Side-chain substitutions in a minibinder against an anti-anti-sigma factor

The starting design is an 83-residue helical minibinder that rests its third and fourth helices against an anti-anti-sigma factor from Mycolicibacterium. All structures and effects on binding described here are a prediction model's estimates, presumably reasonable but not measured.

Target sequence: MSTAWQSATVVRISAGGEVDAANSERLARYVFRYGANCRHLILDLSGVEFFAVDAFSTLRTIGHRCATAQVNWTLIPSRAVSRVLTLADPRGVLLSDALIAS

Starting binder sequence: SKVYKKVLKVAKRVAKSLPKESKKDLEKKIKNFEKALKTKDEKEKEDNAIIVLSLVARFSRENPKLKKAIKKANEYSREIASQ

Predicted complex (target, then binder):
Amino acid sequence: MSTAWQSATVVRISAGGEVDAANSERLARYVFRYGANCRHLILDLSGVEFFAVDAFSTLRTIGHRCATAQVNWTLIPSRAVSRVLTLADPRGVLLSDALIAS
Amino acid sequence: SKVYKKVLKVAKRVAKSLPKESKKDLEKKIKNFEKALKTKDEKEKEDNAIIVLSLVARFSRENPKLKKAIKKANEYSREIASQ
């Protein structure tokens, strides 16, 4: 996982490899720690090769925390993440105010 | 193919334990999956299996008795992804 501030208020947090039950909470905690005090979060999951079905709940947790903190957020999915998003949330309503990049 | 029977088994068991609204939603997705299994469209079977498993994982989180169902949902979704 890596962190790159794009400006004083925009942070990009990137992850790759596999996201599953063993590490999805760690991903969320990383986002909350290193994404603190941003106004816009870019969560870059474009390097994720496998995304577990219950890891979707981690994205919902991130979105909820962003909504509570009034932080705008963009999700950049990989093919693996996109497949789970499309199948689990076909109406695009379960991730609070996420802008989904393609 | 054997993974799809496992998906049905865990999903039906979880559905019996769910409150009314969640049960109704999961049972609808189980029915769609059963319909997909009657076709020869492997992509349709896989997609519906993942839909069912995503609901199994999501709806099981509220019930400590169903922790094993979440583990099975992840196991079966990984098995499907590796086909």

On binder helix 3, Glu46 and Asp47 form salt bridges with target Arg83, Ile50 and Ile51 pack against target Leu87, and Ala57 lies against target Val53 and Asp54. Helix 4 runs past target Phe50 and Ala52, with binder Arg78 reaching target Glu18 and Asp20. Each trial alters the template, the best design so far, and is compared with it.

Trial 1 is R58Y+S77Q. Arg58, on helix 3, lies near the like charge of target Arg60, and Ser77, on helix 4, touches target Val53. The pair probably leaves the binder holding the target more tightly, and the variant becomes the template. Tyr58 packs against Arg60, while Gln77 contacts target Phe50 and Ala52 and hydrogen-bonds to the backbone of Phe51 and Val53. Relief of repulsion and the longer reach of the amide could each contribute.

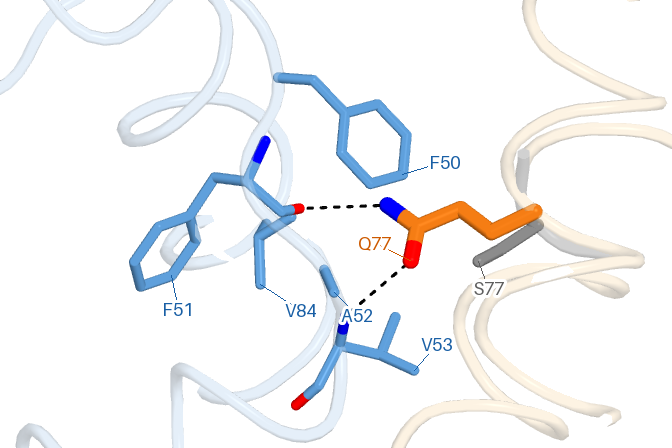
S77Q beside target Phe50, Phe51, Ala52 and Val53, with the old side chain gray, the new one orange and target residues blue. Throughout, dashed lines are the polar contacts of just the one model drawn; the text follows the consensus of the predictions, so the two can differ.

Trial 2, Q77P, replaces the glutamine that now bonds to the target backbone. What it produces is much weaker predicted binding, and the template stands. No reliable pose emerges. Proline cannot donate those hydrogen bonds and is likely to distort helix 4.

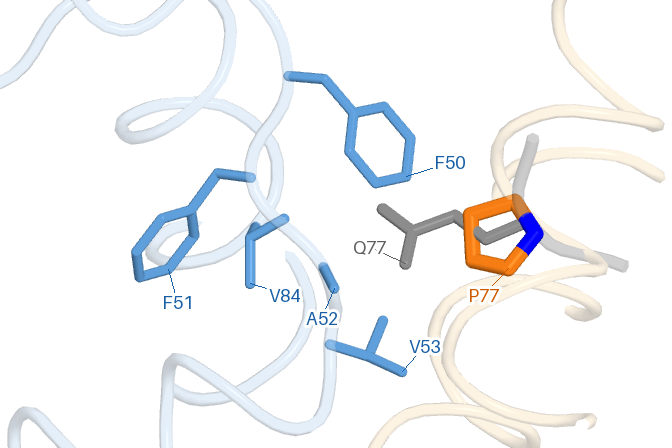
Q77P, overlaid on the template's pose, near target Phe50, Phe51, Ala52 and Val53.

Trial 3, L53K, changes a helix 3 leucine that packs against target Val53. Were the binder to adopt it, the expected result would be a large loss of binding, so Leu53 stays. The complex cannot be placed with confidence, plausibly because a charge is costly against a nonpolar valine.

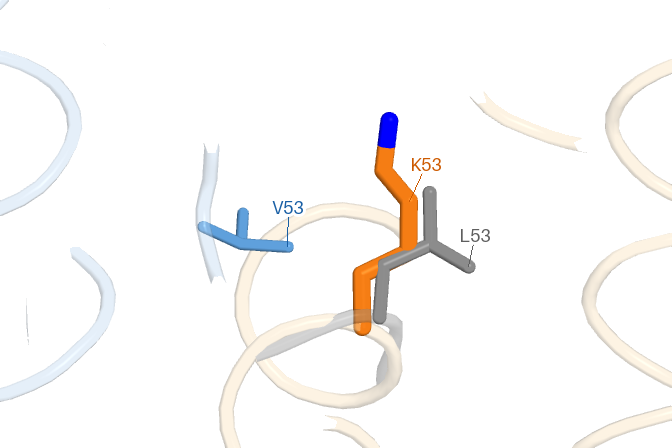
L53K, overlaid on the template's pose, beside target Val53.

Trial 4 is I50K+A73S. Ile50 rests on target Leu87, and Ala73, on helix 4, only grazes target Val53. The pair probably leaves binding far weaker and is discarded. The binder's position becomes uncertain. Both substitutions put polar groups by nonpolar surface, and the lysine also brings positive charge near target Arg83, but their effects cannot be separated.

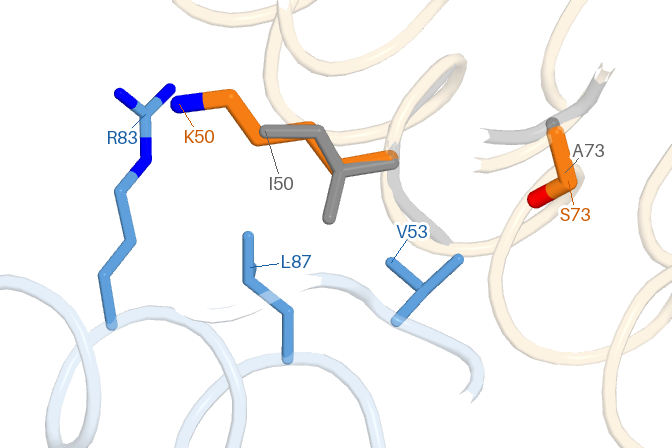
I50K+A73S, overlaid on the template's pose, with target Val53, Arg83 and Leu87.

Trial 5, S54F, concerns a helix 3 serine that touches target Val53 in the template. The predicted effect is tighter binding, and the substitution is carried forward. Phe54 packs against target Val53, Phe56 and Ala88, apparently filling a hydrophobic patch that serine is too small to cover.

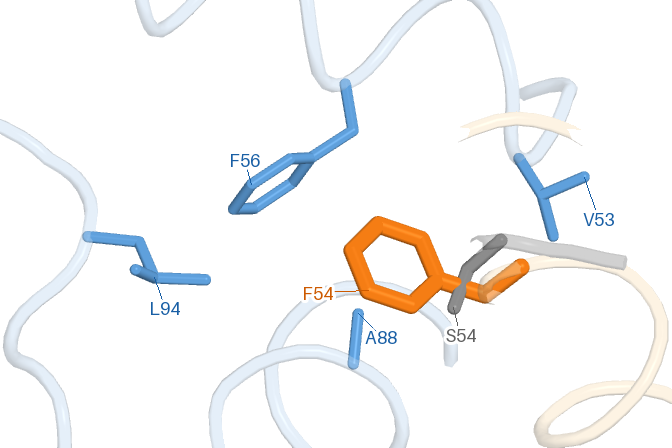
S54F among target Val53, Phe56, Ala88 and Leu94.

Trial 6, A57P, alters a helix 3 alanine lying against target Asp54. With it, the binder would be expected to lose much of its affinity, and Ala57 is retained. Pro57 still touches Asp54, although binder Arg61 loses a hydrogen bond to target Ser57. The contacts change little, so strain from a proline within the helix is the likelier cause.

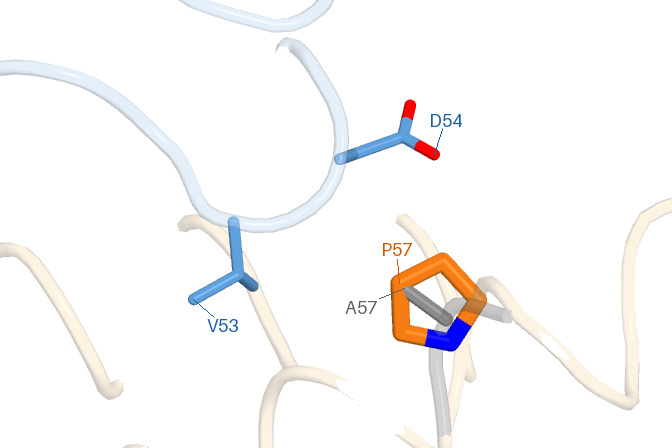
A57P next to target Val53 and Asp54.

Trial 7, E46W, replaces a helix 3 glutamate that pairs with target Arg83. It probably leaves the binder less tightly bound, and it is not kept. Trp46 packs against Arg83 and target Leu87, but this added surface does not seem to repay the lost salt bridge.

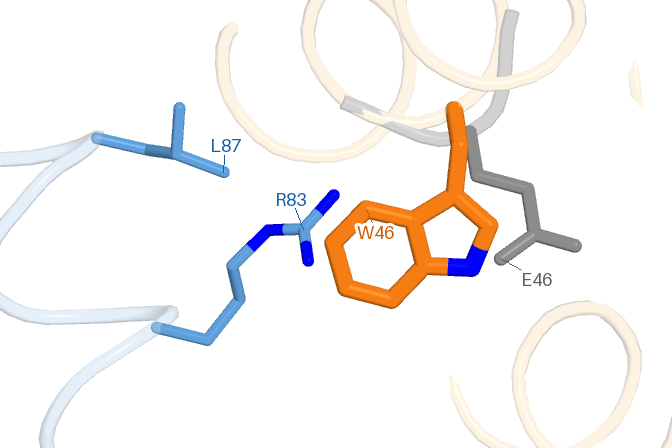
E46W with target Arg83 and Leu87.

Trial 8 is I50R+R61I, both on helix 3. Ile50 touches target Arg83 and Leu87, and Arg61 hydrogen-bonds to target Ser57. What the pair produces is far weaker modelled binding, and the template is unchanged. The model settles on no dependable pose. As in trial 4, a positive side chain at position 50 may suit neither Leu87 nor Arg83, though the change at 61 could also matter.

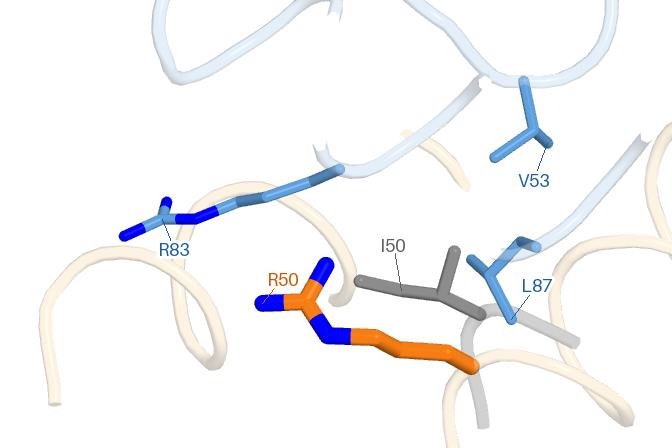
I50R near target Val53, Arg83 and Leu87.

Trial 9 is R78K+A81W. On helix 4, Arg78 forms salt bridges with target Glu18 and Asp20, and both it and Ala81 touch target Phe50. Taking on the pair would bring a large predicted loss of binding, so it is dropped. Lys78 keeps Glu18 and Phe50 but misses Asp20. Trp81 lies against target Arg83 and Val84, and binder Asp47 loses its salt bridge to Arg83. The shorter lysine, the bulky indole or both may be responsible.

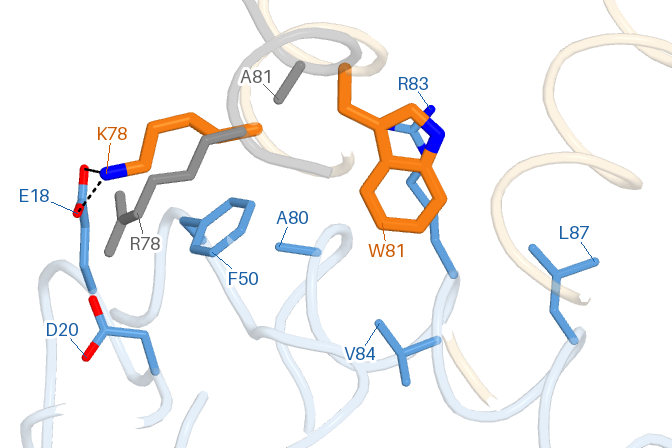
R78K+A81W with target Glu18, Asp20, Phe50, Arg83 and Val84.

Trial 10, I70M, changes a helix 4 isoleucine that packs against target Asp54. It probably tightens binding, and it enters the template. Met70 keeps the same partner, while binder Asn74 gains a hydrogen bond to target Asp20, binder Ala57 and Gln77 pack against target Val53, and binder Arg61 loses its bond to target Ser57. The flexible, unbranched methionine may let the helices settle more closely.

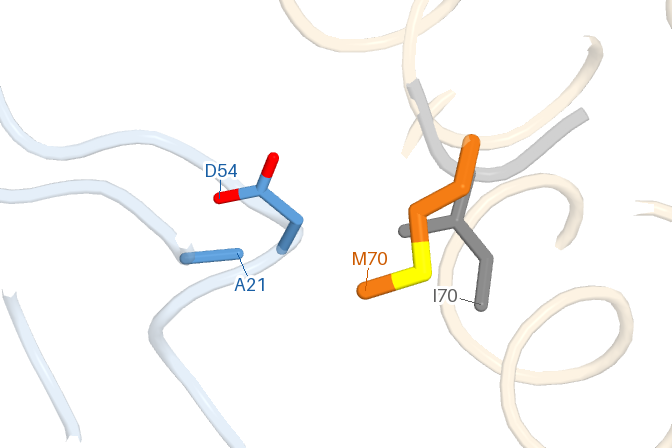
I70M near target Ala21 and Asp54.

Trial 11, R78A, shortens the arginine that spans target Glu18 and Asp20 and touches Phe50. The computed outcome is much weaker binding, and Arg78 remains. Ala78 still meets Phe50, but the salt bridges disappear, as does the bond from binder Asn74 to Asp20. Made alone, this substitution suggests that pairing with the acidic loop is a major part of the interface.

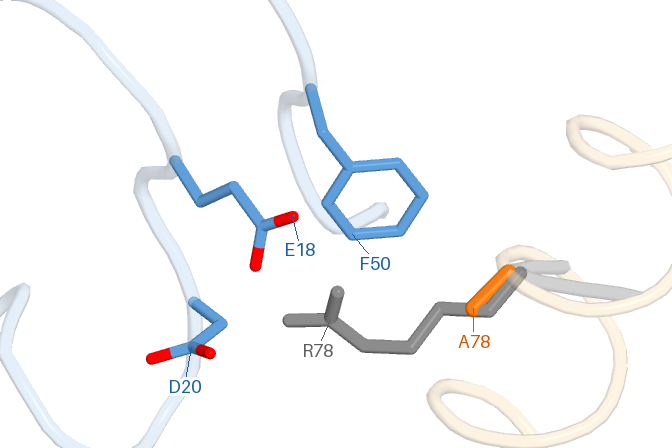
R78A facing target Glu18, Asp20 and Phe50.

Trial 12 is N32D+K43Q. Neither Asn32, on helix 2, nor Lys43, on helix 3, has a persistent contact with the target. Were the binder to take both, essentially no change in binding would be expected, and the template is kept. Asp32 stays clear of the target and Gln43 only brushes target Arg83, consistent with both lying outside the main interface.

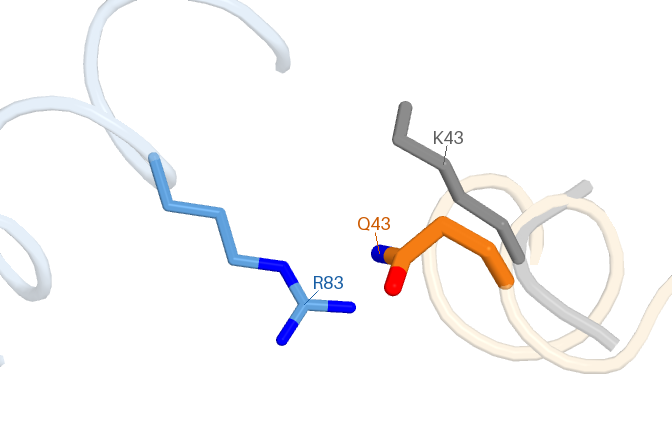
K43Q near target Arg83.

Trial 13 is F54Y+Q77S. Phe54 covers target Val53, Phe56 and Ala88, and Gln77 bonds to the backbone of target Phe51 and Val53. The pair probably leaves the binder far less tightly bound and is set aside. No trustworthy pose is found. Tyrosine may bury a hydroxyl in the hydrophobic patch, and serine is likely too short for the backbone bonds. The starting design does dock with Ser77, so that reversion alone may not explain the result.

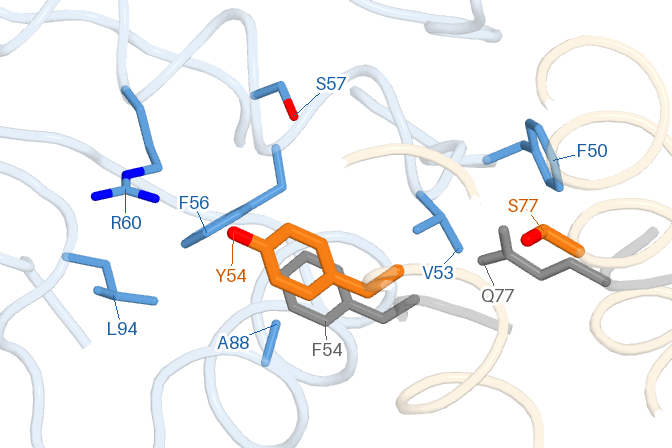
F54Y+Q77S with target Phe50, Val53, Phe56, Arg60 and Ala88.

Trial 14 makes K43Q alone, at the lysine with no lasting target contact. What it produces is roughly unaltered predicted binding, and it is not adopted. Gln43 again just reaches target Arg83, and binder Ile50 loses contact with that arginine, at no apparent cost.

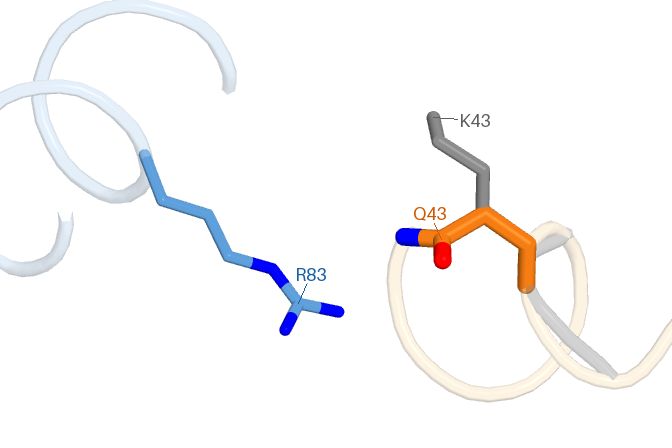
K43Q as a single substitution, beside target Arg83.

Trial 15, S22Q, changes a helix 2 serine that makes no consistent contact with the target. Adopting it is predicted to improve binding, and the variant becomes the template. Gln22 also stays off the target. Elsewhere, binder Tyr58 gains packing on target Arg60, while binder Ile50 and Met70 lose contact with target Arg83 and Asp54, respectively. These shifts do not explain the gain.

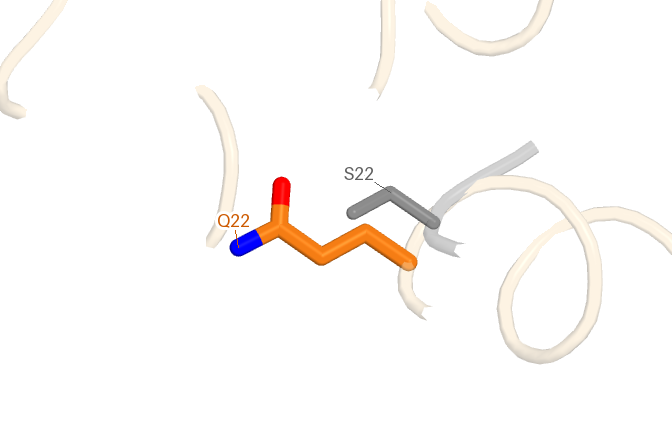
S22Q, with no target residue close enough to be drawn.

Trial 16 is F54W+Y58N. Phe54 occupies the hydrophobic patch, and Tyr58 packs against target Ser57 and Arg60 and hydrogen-bonds to the latter. The pair probably weakens binding greatly, and the template stays. Trp54 keeps the partners of phenylalanine, but Asn58 hardly reaches Ser57 or Arg60, and binder Asn74 loses its bonds to target Asp20 and Asp54. Lost tyrosine packing, displacement by the larger ring or both could account for this.

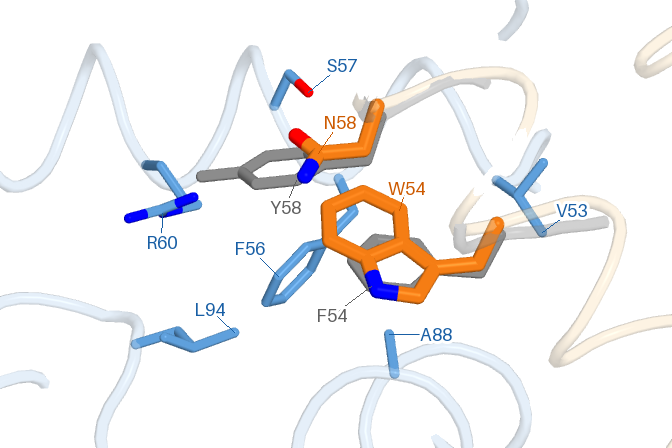
F54W+Y58N with target Val53, Phe56, Ser57, Arg60 and Ala88.

Trial 17 is D47E+F54I. Asp47, on helix 3, pairs with target Arg83 and touches Leu87, while Phe54 contacts target Val53, Phe56 and Ala88. The modelled result is much weaker binding, and the pair is not kept. Glu47 touches Leu87 but forms no salt bridge, and Ile54 trades Phe56 for Leu87. Binder Tyr58 also stops packing against target Arg60. Charge and hydrophobicity are conserved, so side-chain length and shape probably matter at one or both sites.

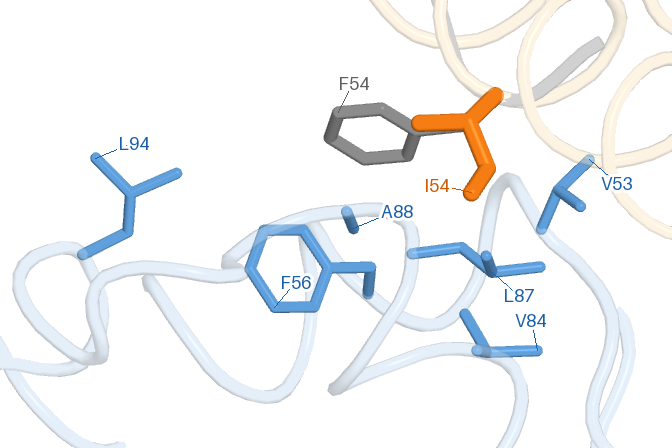
F54I among target Val53, Phe56, Val84, Leu87 and Ala88.

The best design overall is the template from trial 15, carrying S22Q+S54F+R58Y+I70M+S77Q. It is predicted to bind far better than the starting design, with a confidently modelled interface.

Final binder sequence: SKVYKKVLKVAKRVAKSLPKEQKKDLEKKIKNFEKALKTKDEKEKEDNAIIVLFLVAYFSRENPKLKKAMKKANEYQREIASQ

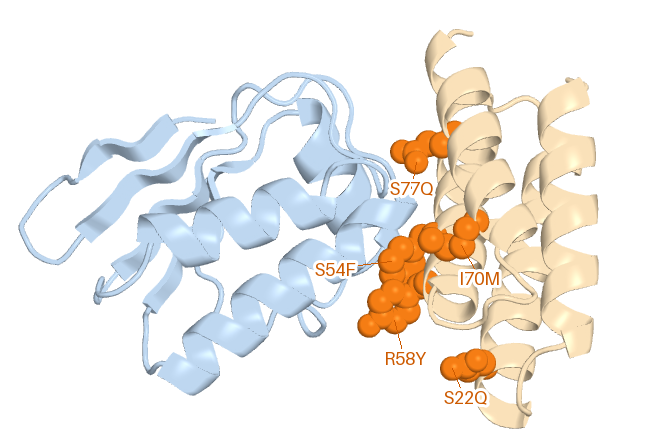
The final complex, with the target pale blue, the binder pale orange and side chains that differ from the start shown as orange spheres.

The predictions favor a nonpolar center on helix 3: phenylalanine at binder position 54 over target Val53, Phe56 and Ala88, leucine at 53, alanine at 57, and isoleucines at 50 and 51 against target Leu87. Around it they favor complementary charges, with binder Glu46 and Asp47 facing target Arg83 and binder Arg78 spanning target Glu18 and Asp20. The best design also uses Gln77 to bond to the target backbone and Tyr58 to lie along target Arg60, two features gained together. Met70 is preferred to isoleucine, and Gln22 to serine for unclear reasons.

The predictions disfavor proline at binder positions 57 and 77, lysine at 53, and loss of the charge at 46 or 78. Positive residues at 50, and tyrosine, tryptophan or isoleucine at 54, also appear best avoided, although each is tested only alongside another substitution.